# A nanobody against a Halobacteriales RanBP2-type domain protein

A tryptophan on a short helix lay at the heart of the site, with side chains from the starting nanobody's framework, CDR1 and CDR2 gathered around it. It belonged to the target, a RanBP2-type domain-containing protein from Halobacteriales.

Target sequence: MSVRLTTDGSSPADARRVVIDADDPTARWRWRCPNRHCDWEPTNNHVWCATCASLHGVDPEYWELVDTKTGERVPWGSIELR

Starting nanobody: QVQLVESGGGSVQAGGSLRLSCAASGNIDSIDIFGWFRQAPGKEREGVAALIQEDGNGYYADSVKGRFTVSLDNAKNTVYLQMNSLKPEDTALYYCAADEINYGGSSSPGGDLEYWGQGTQVTVSA

Backbone model:
């Protein structure tokens, strides 16, 4: 799996995008919900984590994913699924 | 640091089963993920299965779901890949891999898991 961070030739206001290959199963091993689970699913404008949904007292809805390589939280708006 | 040694590969006819083992040693307390990967001749290496320490769950590529099971024996620090209903398409060199929470990932070249075994061959004949 690889994630490409790109800055194209547009203005500086075009923030970097993280491109995640949804067909690569290892993408979910790197990019996880904030509780580090792999079984998140995109919804309209955010993500939902099935494991969090099964846990008592845990909010399963998130607007970001965690990059387990760096520990960074990346906003969902910066992520492009392909 | 972390050493991974695979075993259990071999030749089997289609429909058969094999269990691969990956013995982990070294500074393994901070390992977040154990992964199994495979590479067939002329193809890119692909992820097969992973076990995530945080939730204890196994995660699988679609091509192996229902046939392969990953598990961990904590007493032996050994990760297993049980492969059932094997097909000729499963023929490949299988690698065990692992990565640490945050520390290994931030410094790993190429964006892949940090620690890799040498691989064990699985050959499935028709």
């Amino acid at each position: 799996m690889s994630v490409r961070l790109t800055t194209d030739g547009s203005s500086p206001a075009d923030a970097r995008r993280v491109v995640i290959d949804a067909d690569d199963p290892t993408a979910r091993w790197r990019w996880r919900c904030p509780n580090r689970h792999c079984d998140w699913e995109p919804t309209n404008n955010h993500v939902w984590c099935a494991t969090c949904a099964s846990l008592h007292g845990v909010d399963p809805e998130y607007w970001e994913l965690v990059d387990t390589k760096t520990g960074e939280r990346v906003p969902w708006g910066s992520i492009e699924l392909r | 640091q972390v050493q991974l040694v695979e075993s259990g590969g071999g030749s089997v006819q289609a429909g058969g089963s094999l269990r691969l083992s990956c013995a982990a040693s070294g500074n393994i307390d901070s390992i977040d993920i154990f992964g199994w990967f495979r590479q067939a001749p002329g193809k890119e290496r692909e992820g097969v299965a992973a076990l995530i320490q945080e939730d204890g769950n196994g995660y699988y590529a679609d091509s192996v779901k229902g046939r392969f099971t990953v598990s961990l024996d904590n007493a032996k620090n050994t990760v297993y890949l049980q492969m059932n209903s094997l097909k000729p398409e499963d023929t490949a060199l299988y690698y065990c891999a692992a990565d640490e929470i945050n520390y290994g990932g931030s410094s790993s070249p190429g964006g892949d898991l940090e620690y890799w075994g040498q691989g064990t061959q699985v050959t499935v004949s028709a």

Every structure and every change in binding described here came from computation, with nothing measured at the bench. Residues are numbered sequentially along each chain, not by an antibody scheme.

At the start, the binder's I33, F37 and A50 surrounded that tryptophan, W29. Salt bridges joined binder D32 to target R32 and binder D99 to target K69. Each mutant was made from the current lead, the best design up to that point.

## CDR3 against the target's helix and loops

G110→P replaced a CDR3 glycine that had no steady contact with the target. The predicted effect on affinity was beneficial, and the mutant became the current lead. The proline nestled against target T26, A27, R30 and W31. The backbones of binder S106 and S108 gained hydrogen bonds to target R30, and binder N102 gained one to the backbone of target G71. Proline probably both filled a space and stiffened the loop in a useful shape.

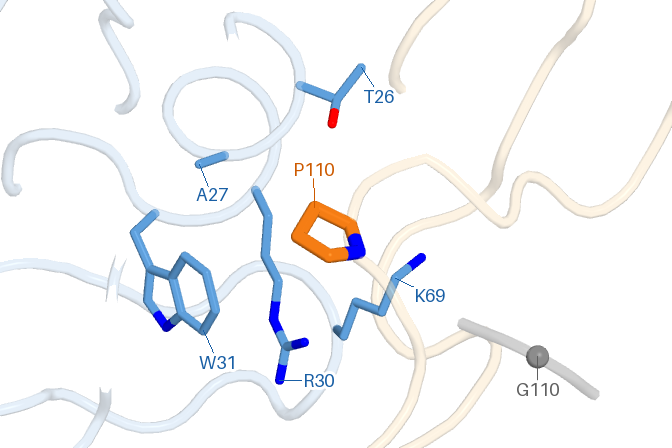
G110→P, with the old residue in gray, the new one in orange, and target T26, A27, R30, W31 and K69 in blue. In every panel, a dashed line is a polar contact in that particular model; the text counts only contacts that most of the models share.

P110→R exchanged that proline, seated among target T26, A27, R30 and W31, for a long, positive side chain. This mutant was predicted to bind worse, so the proline stayed. The arginine touched only target R30, bringing like charges together, and the backbone bonds from binder S106 and S108 to R30 disappeared. Repulsion and a poorer fit probably both contributed.

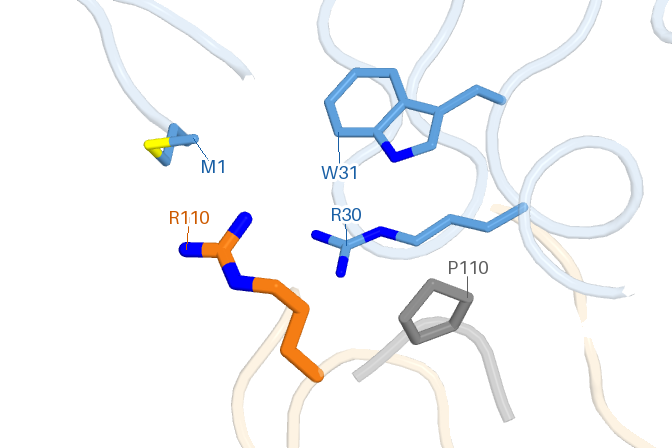
P110→R beside target M1, R30 and W31.

N102→H altered a CDR3 residue that hydrogen-bonded to the backbones of target T68 and G71. Relative to the current lead, it did essentially nothing to predicted binding and was not kept. The histidine rested against target K69 and T70 instead, while a few contacts elsewhere lapsed, including the bond from binder S106 to target R30. The asparagine's bonds were apparently replaceable.

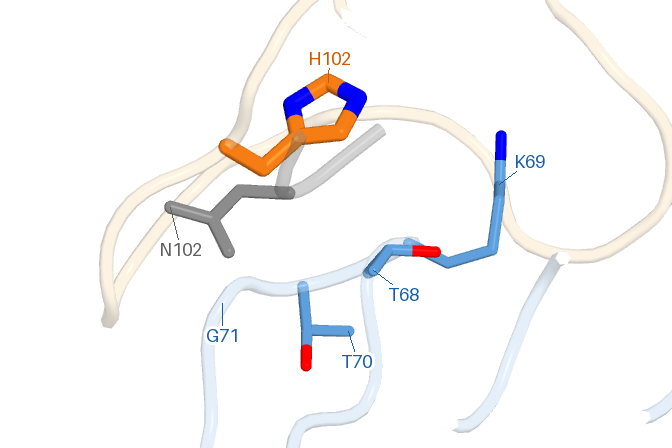
N102→H beside target T68, K69, T70 and G71.

## Polar side chains across the CDRs

D55→K reversed the charge of a CDR2 residue that lay against target H37. The computed verdict on binding was no change, and the lead kept D55. The lysine formed salt bridges with target D39 and E41, but the nanobody sat in a different pose. Because they came with a rearranged interface, the new bridges may simply have replaced other interactions.

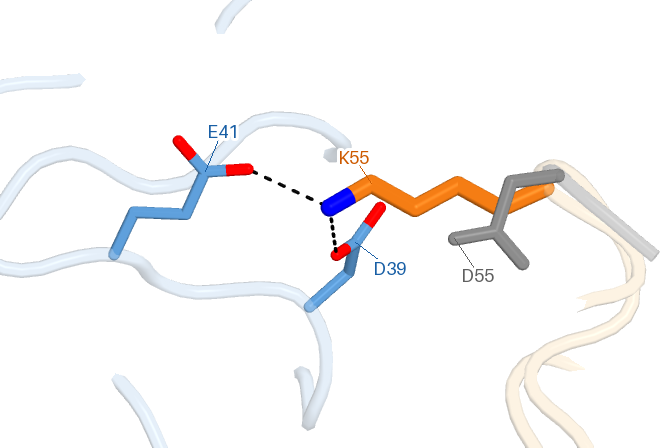
D55→K with target D39 and E41.

D32→N and N57→Y came together. In CDR1, D32 had formed the salt bridge with target R32, while N57 in CDR2 only grazed target H37 and T51. The predicted effect on affinity was severely detrimental, and the pair was dropped. The mutant could not be placed reliably on the target. Losing the negative charge was a plausible cause, but the tyrosine could also have been responsible.

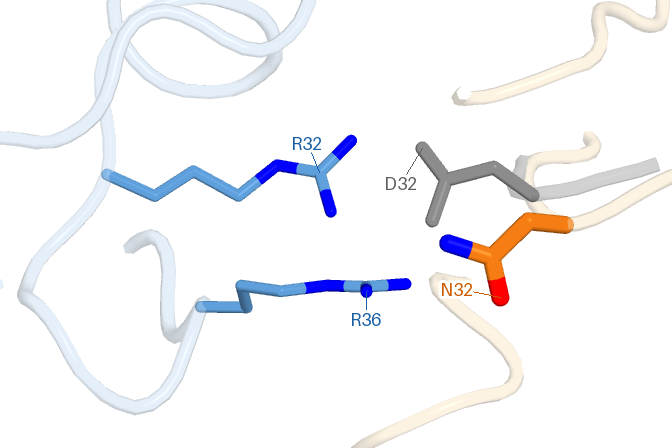
D32→N, from the double mutant, overlaid on the earlier pose near target R32 and R36.

S108→G removed a CDR3 side chain that touched target K69, at a position whose backbone bonded to target R30. The mutant was expected to bind about as well, and the lead was unchanged. Glycine kept the backbone bond and gave up the K69 contact, suggesting that the serine side chain added little.

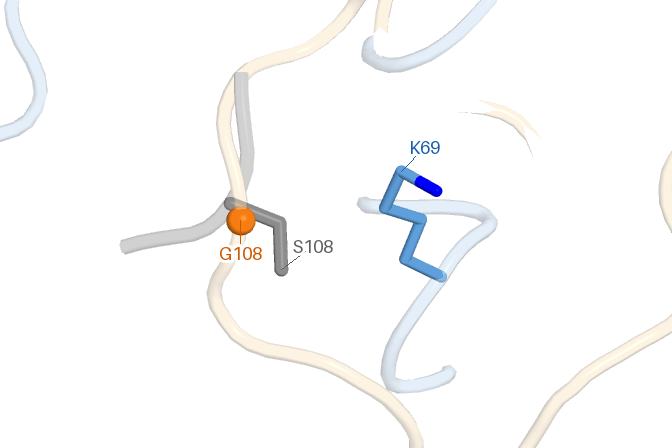
S108→G beside target K69.

D32→E lengthened the binder's acidic partner for target R32 by one methylene group. What this did to predicted binding was reduce it sharply, so D32 stayed. No trustworthy pose emerged. Since glutamate preserved the charge, the position probably depended on aspartate's shorter reach and particular geometry.

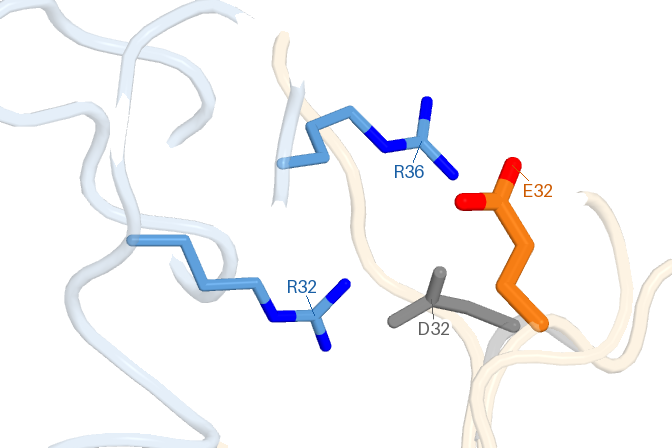
D32→E overlaid on the earlier pose near target R32 and R36.

D32→E was then combined with N57→G, changing both the partner of target R32 and the residue that skimmed target H37 and T51. The computed verdict was a large loss, and neither mutation was kept. Again the complex could not be modelled with confidence. The glutamate had been enough to cause this alone, so the result said little about the glycine.

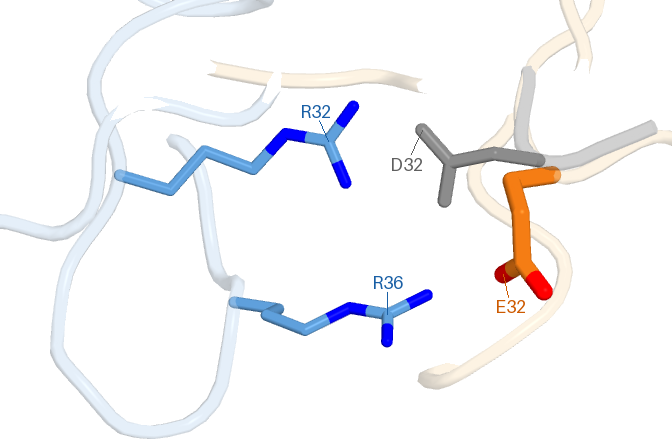
D32→E, from the mutant also carrying N57→G, overlaid on the earlier pose near target R32 and R36.

## The middle of CDR3 and a CDR2 tyrosine

N102→G stripped the side chain from the CDR3 residue that bonded to the backbones of target T68 and G71. The predicted effect on affinity was favorable, and this mutant became the current lead. The backbone-to-backbone bond with T68 survived, the G71 bond went, and neighboring binder I101 came into contact with T68. As histidine had also been tolerated, the asparagine side chain seemed dispensable, and glycine's flexibility may have let the loop settle closer.

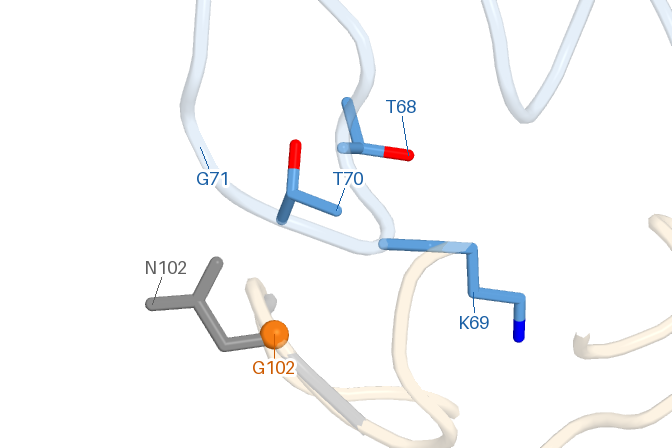
N102→G beside target T68, K69, T70 and G71.

Y59→F and S106→Q changed a CDR2 tyrosine lying against target C38 and D39 and a CDR3 serine whose backbone bonded to target R30. The mutant was predicted to bind far worse and was set aside. The pose shifted: F59 met target P25 and R28, Q106 made no lasting contact, and binder A50 slid from target W29 to P25. The tyrosine hydroxyl may have helped hold the pose, but the two mutations could not be judged separately.

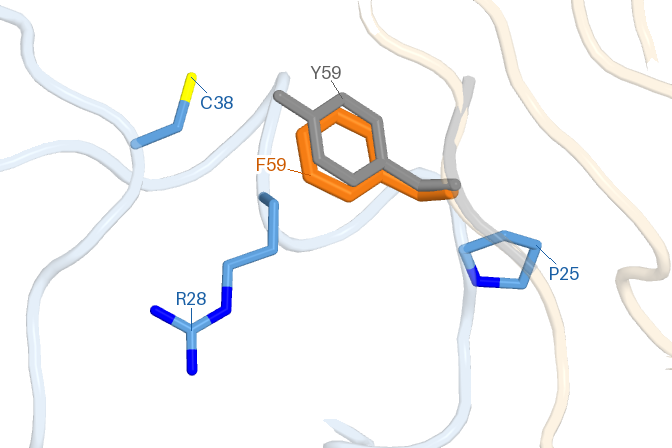
Y59→F, from the double mutant, with target P25, R28 and C38.

I101→L and S106→Y were both in CDR3, where I101 touched target T68 and the S106 backbone bonded to target R30. Together they improved predicted binding, and both passed into the current lead. L101 reached target R36 as well as T68, while Y106 kept the R30 bond and leaned against target R16. New backbone bonds ran from binder Y103 to target K69 and from binder G111 to target T26. Arginine offers an aliphatic stem and a flat end that can suit leucine and aromatic rings, so either mutation might have supplied the gain.

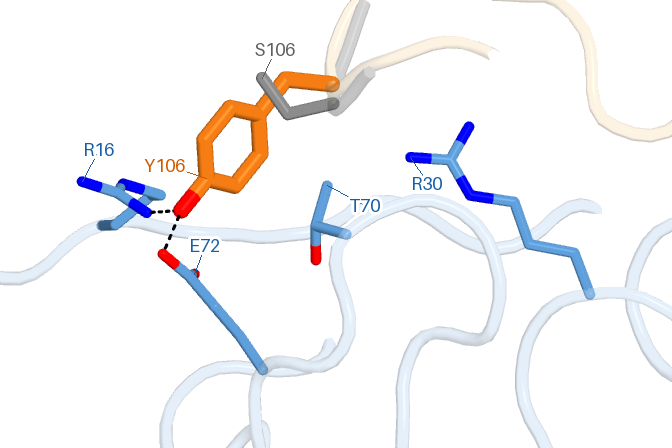
S106→Y, from the double mutant, with target R16, R30, T70 and E72.

G105→K added a long, positive side chain to a CDR3 glycine whose backbone bonded to target R30. The computed verdict was a loss, and the glycine stayed. The bond disappeared, and the lysine merely brushed target R30, K69 and T70. The loop may have needed glycine's backbone freedom, and a positive charge was probably unwelcome among basic neighbors.

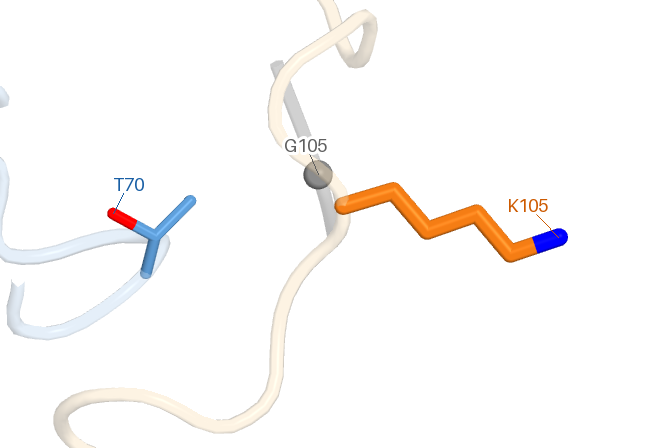
G105→K near target T70.

## Side-chain packing in CDR2 and CDR3

Y59→L put a branched aliphatic side chain in place of the CDR2 ring that lay on target C38 and D39. The predicted effect on affinity was strongly detrimental, so Y59 remained. Leucine touched target W29 and C38 but not D39, and binder P110 lost contact with target W31. It probably lacked the reach and polar tip that the position called for.

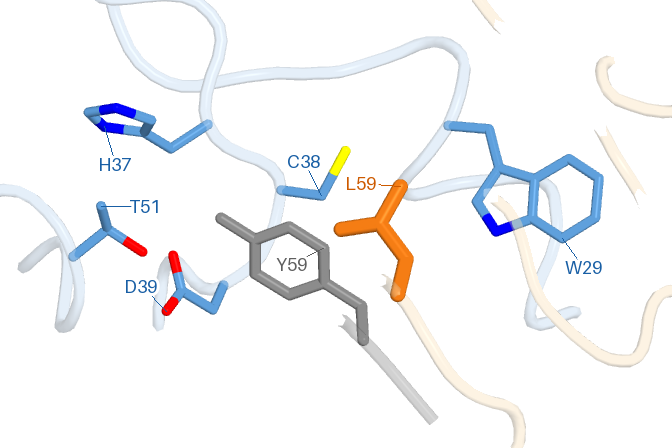
Y59→L among target W29, H37, C38, D39 and T51.

N57→F and L101→S changed the CDR2 residue at the edge of target H37 and T51 and the CDR3 leucine against target R36 and T68. This mutant was expected to bind much worse and was discarded. F57 settled on T51, but S101 scarcely reached T68. Binder Y103 lost its bond to target K69, and binder P110 parted from target T26 and A27. Shrinking the leucine may have loosened CDR3, though the phenylalanine could not be cleared of blame.

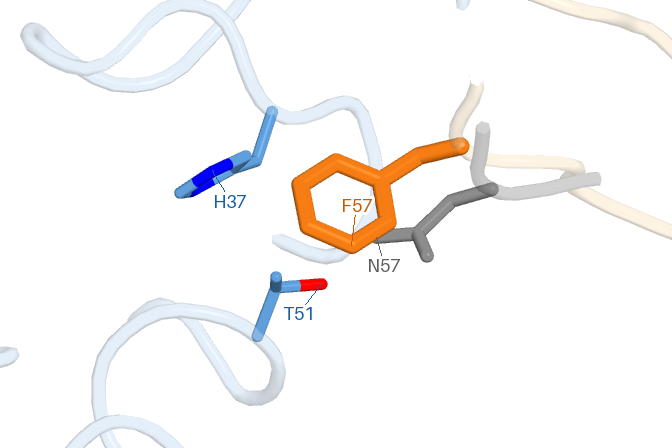
N57→F, from the double mutant, beside target H37 and T51.

L101→Y enlarged the same binder leucine beside target R36 and T68. Relative to the current lead, it reduced predicted binding, and the leucine was retained. The tyrosine kept those neighbors and added target V66 and G71. However, binder G111 lost its bond to target T26, and the bond from binder Y103 switched to the backbone of target K69. The bulkier ring apparently won local contact at the expense of the rest of the loop.

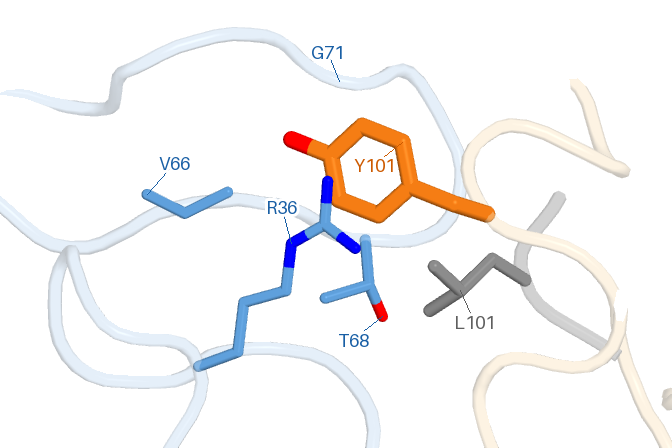
L101→Y with target R36, V66, T68 and G71.

N57→G, this time alone, removed the CDR2 side chain that lightly touched target H37 and T51. The computed verdict was a large loss, and N57 stayed. Glycine made no steady contact, the pose shifted, and binder P110 lost target W31. The asparagine's faint contacts did not explain so large an effect; it may have supported the shape of CDR2.

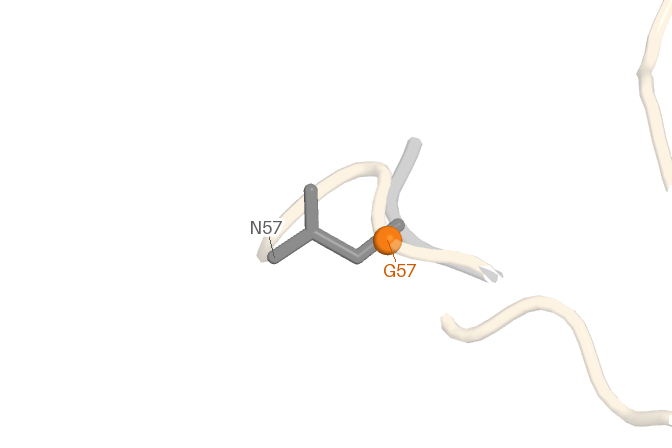
N57→G, with no target residue close enough to be drawn.

P110→A replaced the CDR3 ring that fitted against target T26, A27, R30 and W31 with a methyl group. The predicted effect on affinity was heavily detrimental, and the lead kept its proline. Of those neighbors, alanine retained only R30. With glycine and arginine also inferior here, the ring's shape and rigidity seemed the likeliest explanation.

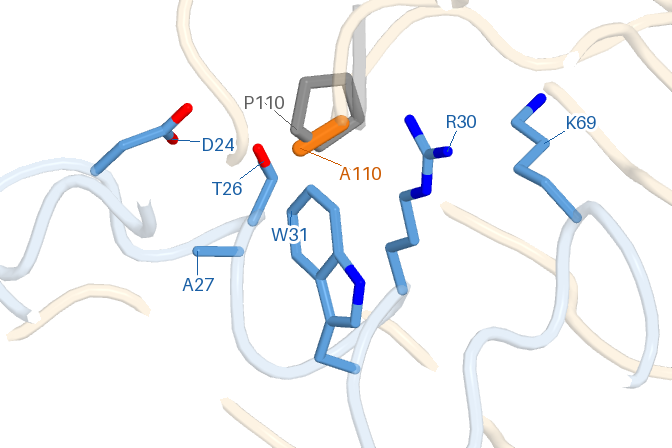
P110→A among target D24, T26, A27, R30, W31 and K69.

Y59→D swapped the CDR2 tyrosine against target C38 and D39 for a short acid. The mutant was predicted to bind far worse and was not kept. No dependable pose was found, leaving no contacts to interpret. Loss of the ring and repulsion from target D39 were both plausible causes.

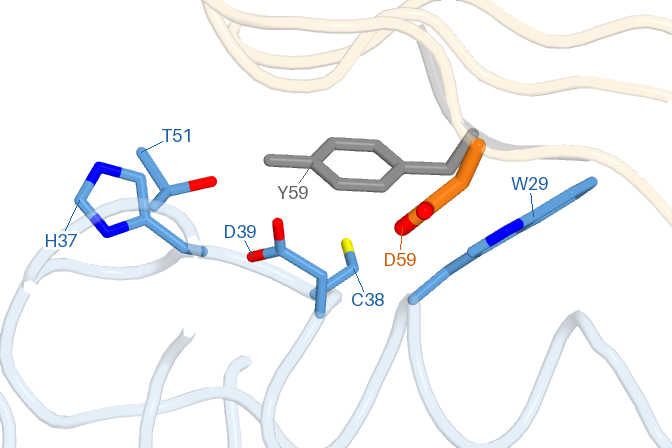
Y59→D overlaid on the earlier pose among target W29, H37, C38, D39 and T51.

## The interface as a whole

The best design carried I101→L, N102→G, S106→Y and G110→P, all in CDR3. It was predicted to bind far better than the starting nanobody, although confidence in its modelled interface was only moderate.

Final nanobody: QVQLVESGGGSVQAGGSLRLSCAASGNIDSIDIFGWFRQAPGKEREGVAALIQEDGNGYYADSVKGRFTVSLDNAKNTVYLQMNSLKPEDTALYYCAADELGYGGYSSPPGDLEYWGQGTQVTVSA

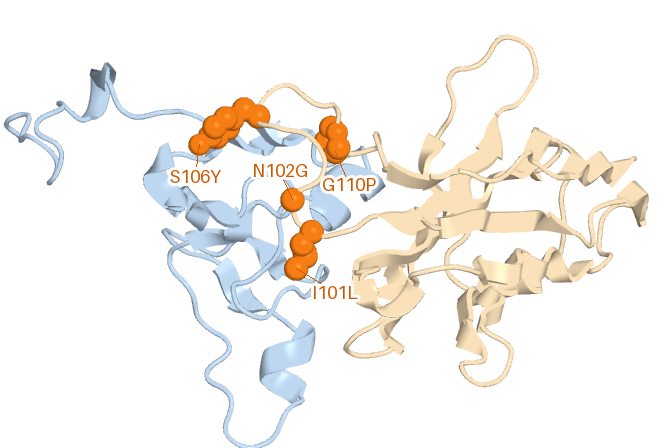
The final complex, with the target in pale blue, the binder in pale orange, and the side chains that differ from the start as orange spheres.

The predictions favored a binder that gripped the target's helix with nonpolar side chains. Binder I33, F37 and A50 enclosed target W29, though they were never varied, and proline at binder position 110 fitted against target T26, A27, R30 and W31. CDR3 also offered backbone hydrogen bonds to target T26, R30, T68 and K69, and did best with glycine at 102 and 105. Leucine at 101 and tyrosine at 106, favored as a pair, lay against target R36 and R16 respectively.

Outside CDR3, the predictions favored keeping aspartate at binder position 32 for target R32, tyrosine at 59 for target C38 and D39, and asparagine at 57 despite its slight contact. Binder positions 55 and 108 tolerated the mutations tried. The predictions argued against positive side chains near target R30, a bulky ring at binder position 101, a smaller residue at 59 or 110, and even the conservative step from aspartate to glutamate at 32.